Mutating a minibinder against an adenylate kinase isoenzyme 6 homolog

The target is the adenylate kinase isoenzyme 6 homolog from Pycnococcus provasolii.

Target sequence: MGKRSRQQSSVADARQTNVLITGTPGTGKSTLAAQLAQRTGLEHVDVGDVVRNSQDKLHDGWDEHNAAYVLNEDALLDHLEPLVGGRGGCIVDHHSSDFYPERWFDKVVVLTCDNTVLYNRLEGRGYAVHKIQENVQHEIMQCSVEEANDAYAKDFVEVMRSDTDEEMRGNLERLVAWVQSRTTTDAVTVTV

Starting minibinder sequence: MSMYEEMLESLLKRSKGMSRKEKKEFLKEEIQENLKESDDKEEMMFLFFIQKEYFKILDKGDKK

Folding the sequences together gives this model.
């Protein structure tokens, strides 16, 4: 089970706002994360890119069923800690949510998507049929929502539907407003 | 009675009494066996529809 308590109060007071955007592949995580980063100045951390650029340092081997390398979660956390846990100001974009330290995130966004919309997006990306099947089943069974609700306190988790461009635009505006509300003091948060 | 209704009723009957977690595992195994034999898009969409209707009924069944 992931821990939910804050363990480093002085680090939490120093770091900037962090957001995790999670959800089944194809639900629009990277698009939302990139747009939020552009609007807020936070840094988009695309975990997929981080893993791909790691030259095997973040992998535990090849999974023939998924035609993908297995993520070494501890190595990933060690790699990201100085940026996400230390400095902050990050929008972490990843399809998994249950192994990150709770202290890293001020909000966890779970994107959801109608299964037909999801199918069509994954097909358009050229996914192999068995990968499409796995991702659509994952979404139908609400695995990303349940994973986040199990790993984080409910007040931190927000589920957002992303079936249409209008819904995604609304999701973006809500998140921009939320991020701005945490930084509207105009000063470095100096808590005496 | 349509083919999806027959399959859906069978799945619901065979999983009666299972916990929600057990029902998810049961359904995954049943549908996966049907999916592994074909990459026919129409069959896949039918099976996805069955899965979605199954959970739709379960979510309403908290009232039933």
């Amino acid at each position: 089970m992931g821990k939910r308590s804050r363990q480093q109060s002085s680090v939490a007071d120093a770091r900037q706002t962090n957001v995790l955007i999670t959800g089944t592949p194809g639900t629009g995580k990277s698009t939302l994360a990139a747009q939020l980063a552009q609007r807020t100045g936070l840094e988009h951390v695309d975990v997929g890119d981080v893993v791909r650029n790691s030259q095997d340092k973040l992998h535990d081997g090849w999974d023939e069923h998924n035609a993908a390398y297995v993520l070494n979660e501890d190595a990933l956390l060690d790699h990201l800690e100085p940026l996400v846990g230390g400095r902050g100001g990050c929008i972490v974009d990843h399809h998994s949510s249950d192994f990150y330290p709770e202290r890293w995130f001020d909000k966890v966004v779970v994107l959801t998507c109608d299964n037909t919309v999801l199918y069509n997006r994954l097909e358009g990306r050229g996914y192999a049929v068995h990968k499409i099947q796995e991702n659509v089943q994952h979404e139908i069974m609400q695995c990303s929502v349940e994973e986040a609700n199990d790993a984080y306190a409910k007040d931190f988790v927000e589920v957002m539907r992303s079936d249409t461009d209008e819904e995604m635009r609304g999701n973006l505006e809500r998140l921009v407003a939320w991020v701005q509300s945490r930084t509207t003091t105009d000063a470095v948060t100096v808590t005496v | 009675m349509s083919m999806y209704e027959e399959m859906l009723e069978s799945l619901l009957k065979r999983s009666k009494g299972m916990s929600r977690k057990e029902k998810k595992e049961f359904l995954k195994e049943e549908i996966q066996e049907n999916l592994k034999e074909s990459d026919d898009k129409e069959e896949m969409m039918f099976l996805f529809f069955i899965q979605k209707e199954y959970f739709k009924i379960l979510d309403k069944g908290d009232k039933k």

Every structure and outcome described here is a computed prediction, and none comes from an assay.

Step 1. The mutations are K24H/K41Y. In the starting design, our first incumbent, K24 on binder helix 2 lies against target M141, hydrogen bonds to its backbone and forms a salt bridge with target E146. K41, on binder helix 3, rests on target Y119 and pairs with target E123. The variant is inferior by the score and is dropped. The model cannot place it confidently, so there are no new contacts to inspect. Losing a positive charge opposite each glutamate is a plausible cause, but the two mutations cannot be judged separately.

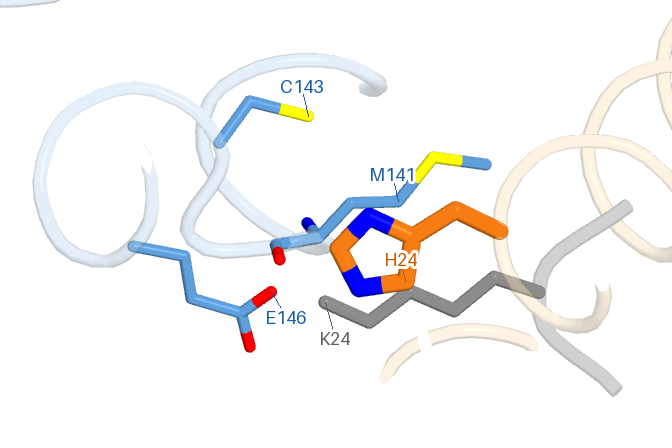
K24H near target M141, C143 and E146, with the old side chain in gray, the new one in orange and target residues in blue. These views use one predicted model apiece and draw its polar contacts as dashes; a bond that most other predictions lack is treated as absent in the text.

Step 2. L35Y/K41E changes L35, which sits on binder helix 2 against target Q133, along with the lysine that pairs with target E123. By the model, this variant is less likely to bind, and it is set aside. No reliable binding arrangement emerges. A glutamate at 41 would face another negative charge, and tyrosine may be too bulky at 35. Either could be responsible.

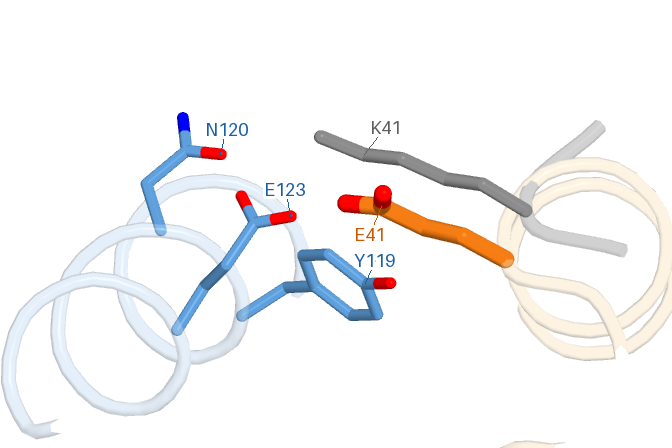
K41E, overlaid on the earlier design's pose, with target Y119, N120 and E123.

Step 3. F48R replaces a phenylalanine on binder helix 3 that nestles among target Y119, Q133, V136 and I140. The mutation is predicted to be damaging, so F48 stays. The model again finds no placement it trusts. Since only one residue changes, the loss belongs to position 48. The likely reason is that this largely nonpolar patch suits an aromatic ring, whereas arginine would have to give up water around its charge to lie there.

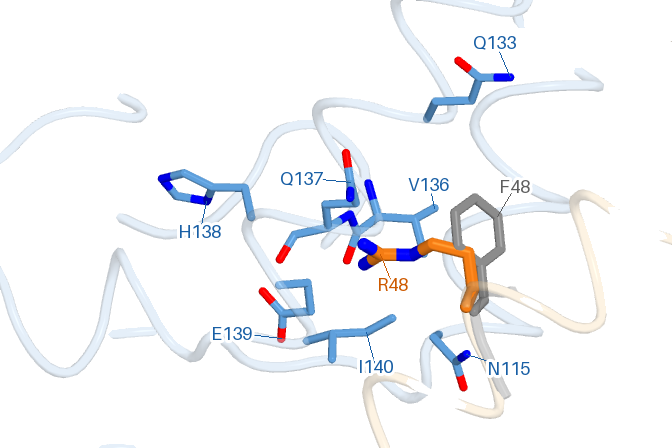
F48R, overlaid on the earlier design's pose, with target residues including Q133, V136, Q137 and I140.

Step 4. K24L/K41D replaces the binder lysines that reach target E146 and E123. The modelled interaction gets weaker, and the starting design remains the incumbent. The position of the variant on the target is uncertain. Leucine could in principle still lie against target M141, but its side chain offers neither a hydrogen bond nor a charge, and aspartate may be repelled by target E123.

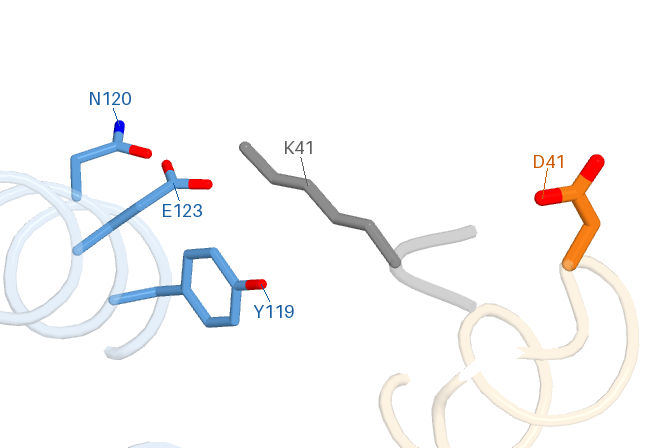
K41D, overlaid on the earlier design's pose, with target Y119, N120 and E123.

Step 5. K24R/F48L alters the binder lysine beside target M141 and E146, and the ring that covers target Y119, Q133, V136 and I140. The pair is inferior by the score and is not kept. It yields no dependable model of the complex. Both mutations look conservative, since arginine keeps the charge and leucine stays nonpolar. Leucine is smaller and lacks a flat face, however, so underfilling the patch is one possible explanation.

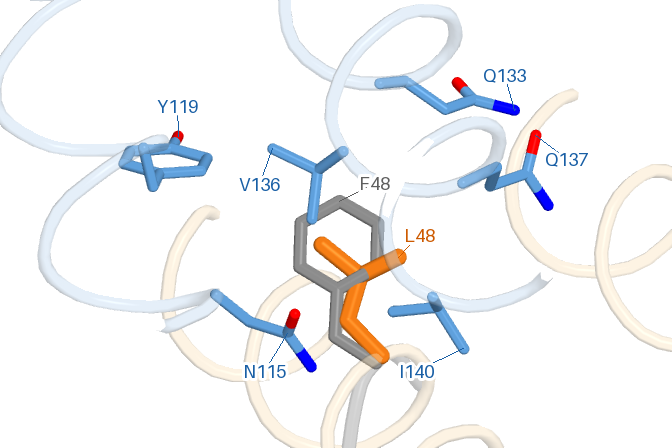
F48L with target residues including Y119, Q133, V136 and I140.

Step 6. In K41Y/Q51Y, the lysine on target Y119 and E123 changes together with Q51, a binder helix 3 residue that hydrogen bonds to target Q137 and lies against it and I140. The pair is predicted to be tolerated, with no clear gain, so the incumbent stands. Y41 keeps the contact with target Y119 and trades the salt bridge for a hydrogen bond to N120, while Y51 touches only I140. Elsewhere, binder L27, I31 and L35 gain contacts with target M141, Q137 and Q133, respectively. Binder K24 loses its hydrogen bond, and F48 loses touch with target Q133. These gains and losses may roughly cancel. Because K41Y can be accommodated here, suspicion for step 1 shifts toward K24H, without proving it responsible.

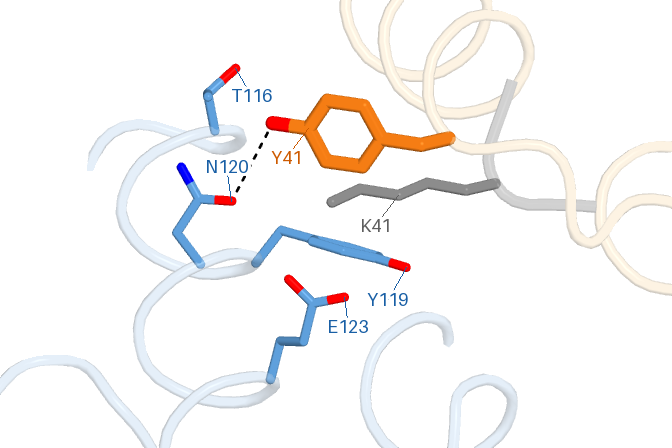
K41Y with target T116, Y119, N120 and E123.

Step 7. L27I changes a leucine on binder helix 2 that has no persistent contact with the target. The modelled interaction gets much stronger, and the variant becomes the incumbent. I27 itself only grazes target M141. The backbone of binder K28 gains a hydrogen bond to target Q137, and binder F55 now reaches target Q142, while binder M44 loses target V129. These small differences do not readily explain so large a gain. Isoleucine branches closer to the backbone than leucine, which perhaps adjusts how the binder's helices sit against each other and the target.

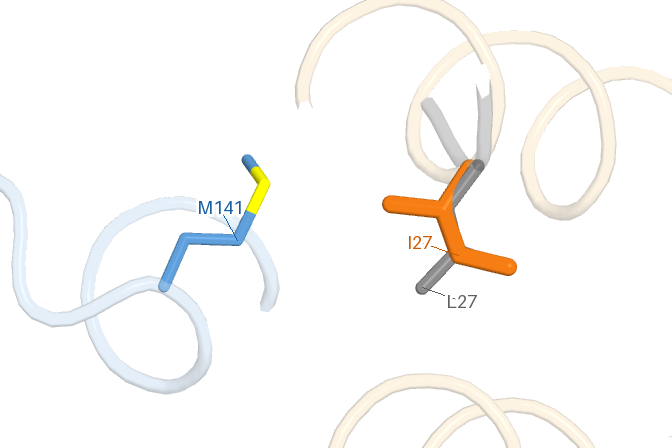
L27I beside target M141.

Step 8. Q32K/F55V changes a glutamine on binder helix 2 that hydrogen bonds to target Q137, and a phenylalanine on helix 3 that lies against target M141 and Q142. The pair is predicted to be advantageous, and both mutations join L27I in the incumbent. K32 only brushes target Q137, and V55 keeps just the contact with M141. The contacts shrink, so they do not account for the improvement, and neither mutation can take the credit alone.

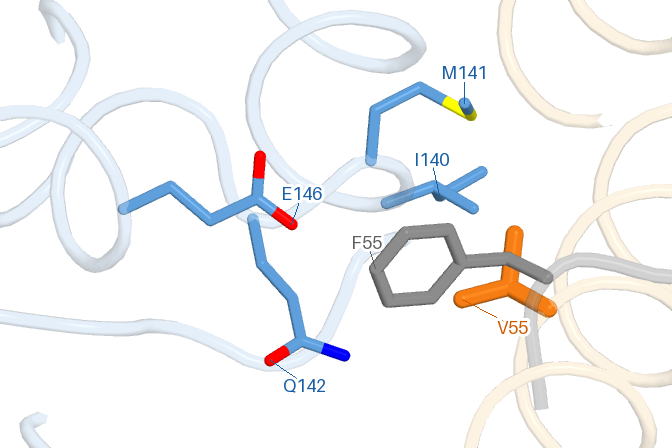
F55V with target I140, M141, Q142 and E146.

Step 9. L35T replaces the binder leucine that, in the current incumbent, rests against both target Q133 and Q137. By the model, the variant is far less likely to bind, and it is discarded. T35 makes a hydrogen bond to target Q133 but gives up the packing on both glutamines. Glutamine has a nonpolar stem beneath its polar tip, and leucine probably covers those stems in a way that the shorter threonine cannot. A new hydrogen bond need not repay lost packing.

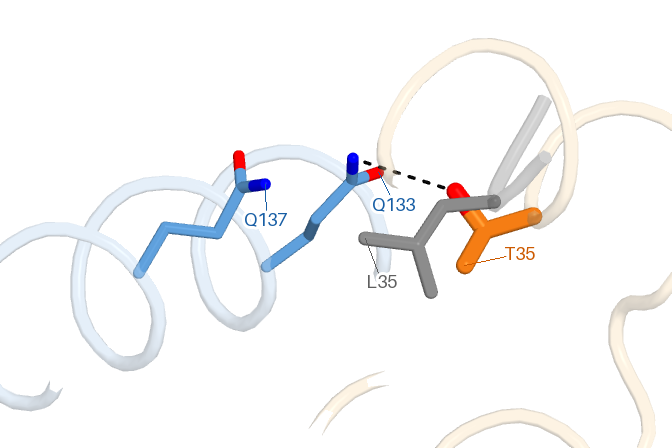
L35T with target Q133 and Q137.

Step 10. K32R/L35I changes the binder lysine that skims target Q137, and the leucine on target Q133 and Q137. The result is far inferior by the score, so neither mutation is kept. R32 touches Q137 as lightly as lysine does. I35 holds Q133 but loses Q137, which binder F48 now contacts. A role for K32R cannot be excluded, but there is a pattern with step 9. Threonine and isoleucine both branch next to the backbone, and both miss target Q137, suggesting that leucine's shape matters as well as its hydrophobicity.

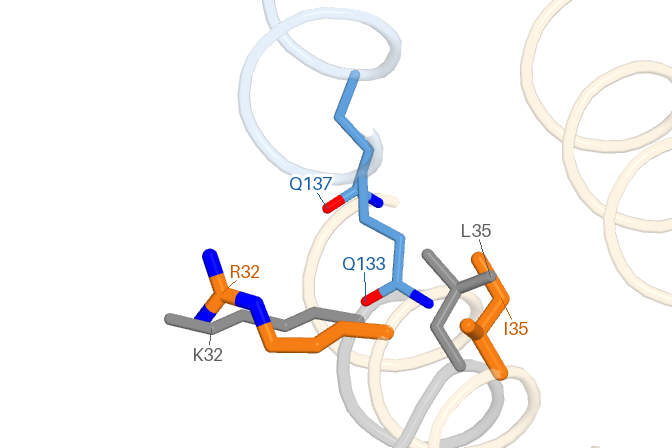
L35I and K32R with target Q133 and Q137.

Step 11. I31Y puts a large aromatic residue on binder helix 2, where isoleucine makes only glancing contact with target Q137. It is predicted to be damaging, and I31 stays. Y31 finds no lasting partner on the target. Binder K28 loses its backbone hydrogen bond to target Q137, Q51 stops packing on that residue, and V55 loses target M141. The binder does gain a backbone hydrogen bond from L35 to target Q133 and a contact from F48 to target Q137. The ring may be shifting its neighbours while adding nothing of its own.

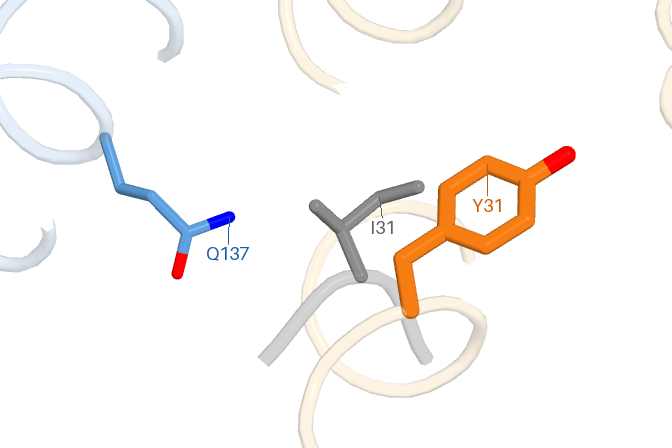
I31Y near target Q137.

Step 12. Q51M replaces the binder glutamine that hydrogen bonds to target Q137 and now lies against Q137, I140 and M141. The modelled interaction gets weaker, so Q51 is retained. M51 touches the same residues but lacks the hydrogen bond, and binder V55 loses target M141. The amide therefore seems useful here. It may not be indispensable, since the variant in step 6 also lacks this bond and holds level, though with a second mutation and new contacts elsewhere.

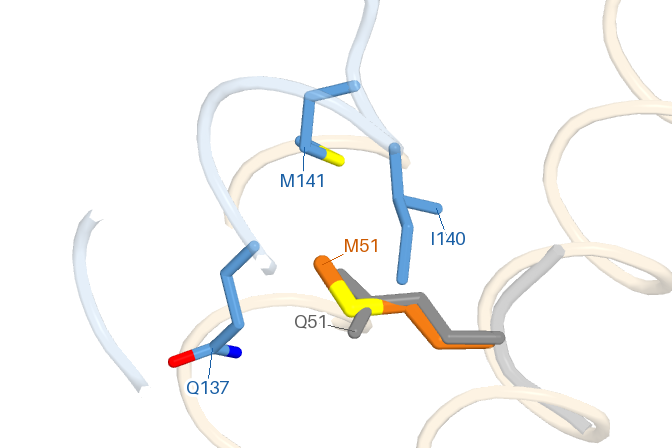
Q51M with target Q137, I140 and M141.

Step 13. K41Q/F48A alters two residues on binder helix 3. In the incumbent, K41 rests on target Y119, hydrogen bonds to N120 and pairs with E123, while F48 covers target Y119, Q133, V136 and I140. The pair is predicted to be severely damaging and is dropped. The model no longer settles on a convincing complex. Alanine would leave the nonpolar patch mostly bare and glutamine cannot form the salt bridge, so both may contribute.

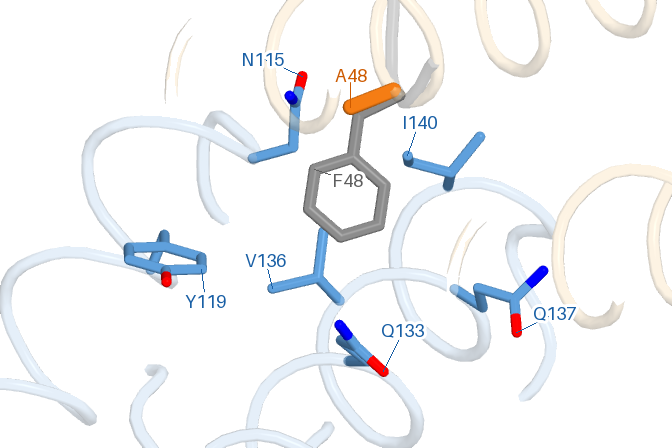
F48A, overlaid on the earlier design's pose, with target residues including Y119, Q133, V136 and I140.

Step 14. K24R/F48L returns, this time on the current incumbent. Binder K24 still engages target M141 and E146, and F48 still sits among target Y119, Q133, V136 and I140. By the model, the variant is much less likely to bind, and the incumbent is unchanged. This time the contacts can be read. R24 reproduces the lysine's interactions, whereas L48 keeps Y119, V136 and I140 but loses Q133. That points to the smaller side chain at 48 as the likelier cause.

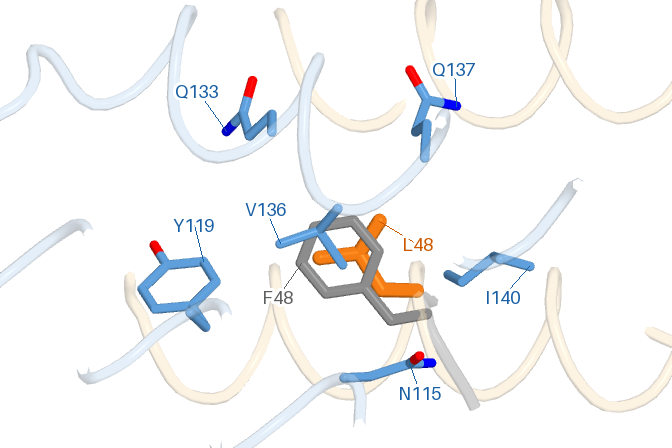
F48L among target residues including Y119, Q133, V136 and I140.

Step 15. K24R/K28Y changes two lysines on binder helix 2. K24 binds target M141 and E146 in the model, and K28 hydrogen bonds through its backbone to target Q137. The variant is superior by the score and becomes the incumbent. R24 preserves the packing, hydrogen bond and salt bridge. Y28 keeps the backbone bond and also lays its side chain against Q137. That added packing is a plausible source of the gain, although neither mutation is tested alone. Arginine is evidently acceptable at 24, which strengthens the case against F48L in steps 5 and 14.

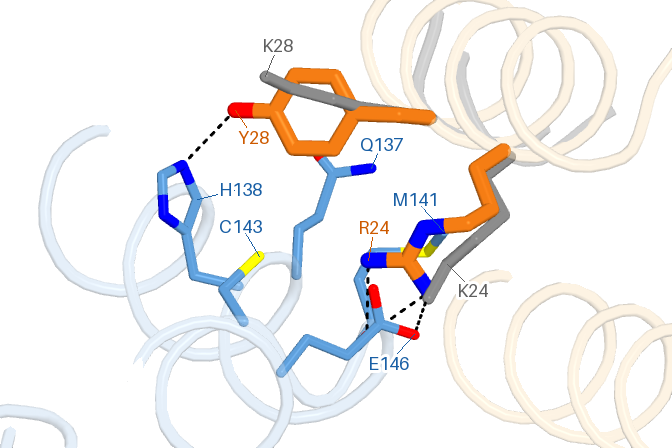
K24R and K28Y with target residues including Q137, M141 and E146.

Step 16. E30N/S38A changes a glutamate on binder helix 2 and a serine in a binder loop, neither of which is in steady contact with the target. The modelled interaction is essentially unchanged, and the mutations are not carried forward. N30 and A38 also stay clear of the target, which probably explains the lack of effect.

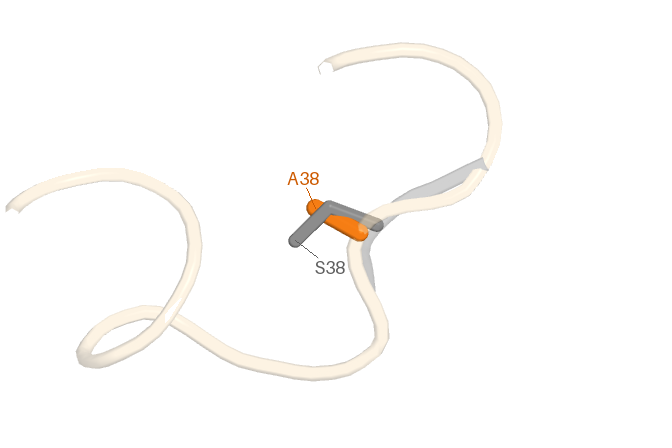
S38A, with no target residue near enough to be drawn.

The best design overall comes from step 15 and carries K24R/L27I/K28Y/Q32K/F55V. It is far superior to the start by the score, and the model is confident in its interface.

Final sequence: MSMYEEMLESLLKRSKGMSRKEKREFIYEEIKENLKESDDKEEMMFLFFIQKEYVKILDKGDKK

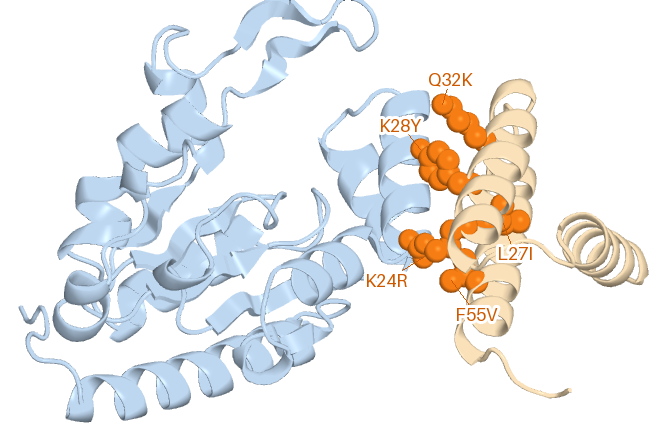
The whole final complex, with the target in pale blue, the binder in pale orange and side chains that differ from the start as orange spheres.

The predictions favor a binder that covers the target's helical surface around Y119, V136 and I140 with nonpolar side chains. Phenylalanine at binder position 48 is central, with M44 and M45 also resting on target Y119. Every variant with arginine, leucine or alanine at 48 fares worse. Around target Q133 and Q137, the model prefers leucine at binder position 35 and glutamine at 51, where packing comes with a hydrogen bond. Tyrosine at 28 adds cover for target Q137. Beside target M141, isoleucine at binder position 27 is strongly favored over leucine, and valine suffices at 55.

The favored designs also meet the target's glutamates with positive charges. Lysine or arginine at binder position 24 reaches target E146 and the backbone of M141, and binder R20 pairs with E146 too in the final model. Binder D59 hydrogen bonds to target Q142 but puts a like charge near E146, and no step tests it. Lysine at binder position 41 pairs with target E123, although tyrosine is tolerated there alongside Q51Y. The predictions argue against shrinking or charging position 48, threonine at 35, tyrosine at 31 and methionine at 51. On the less direct evidence of paired mutations, they also discourage isoleucine or tyrosine at 35, acidic residues at 41 and loss of the positive charge at 24.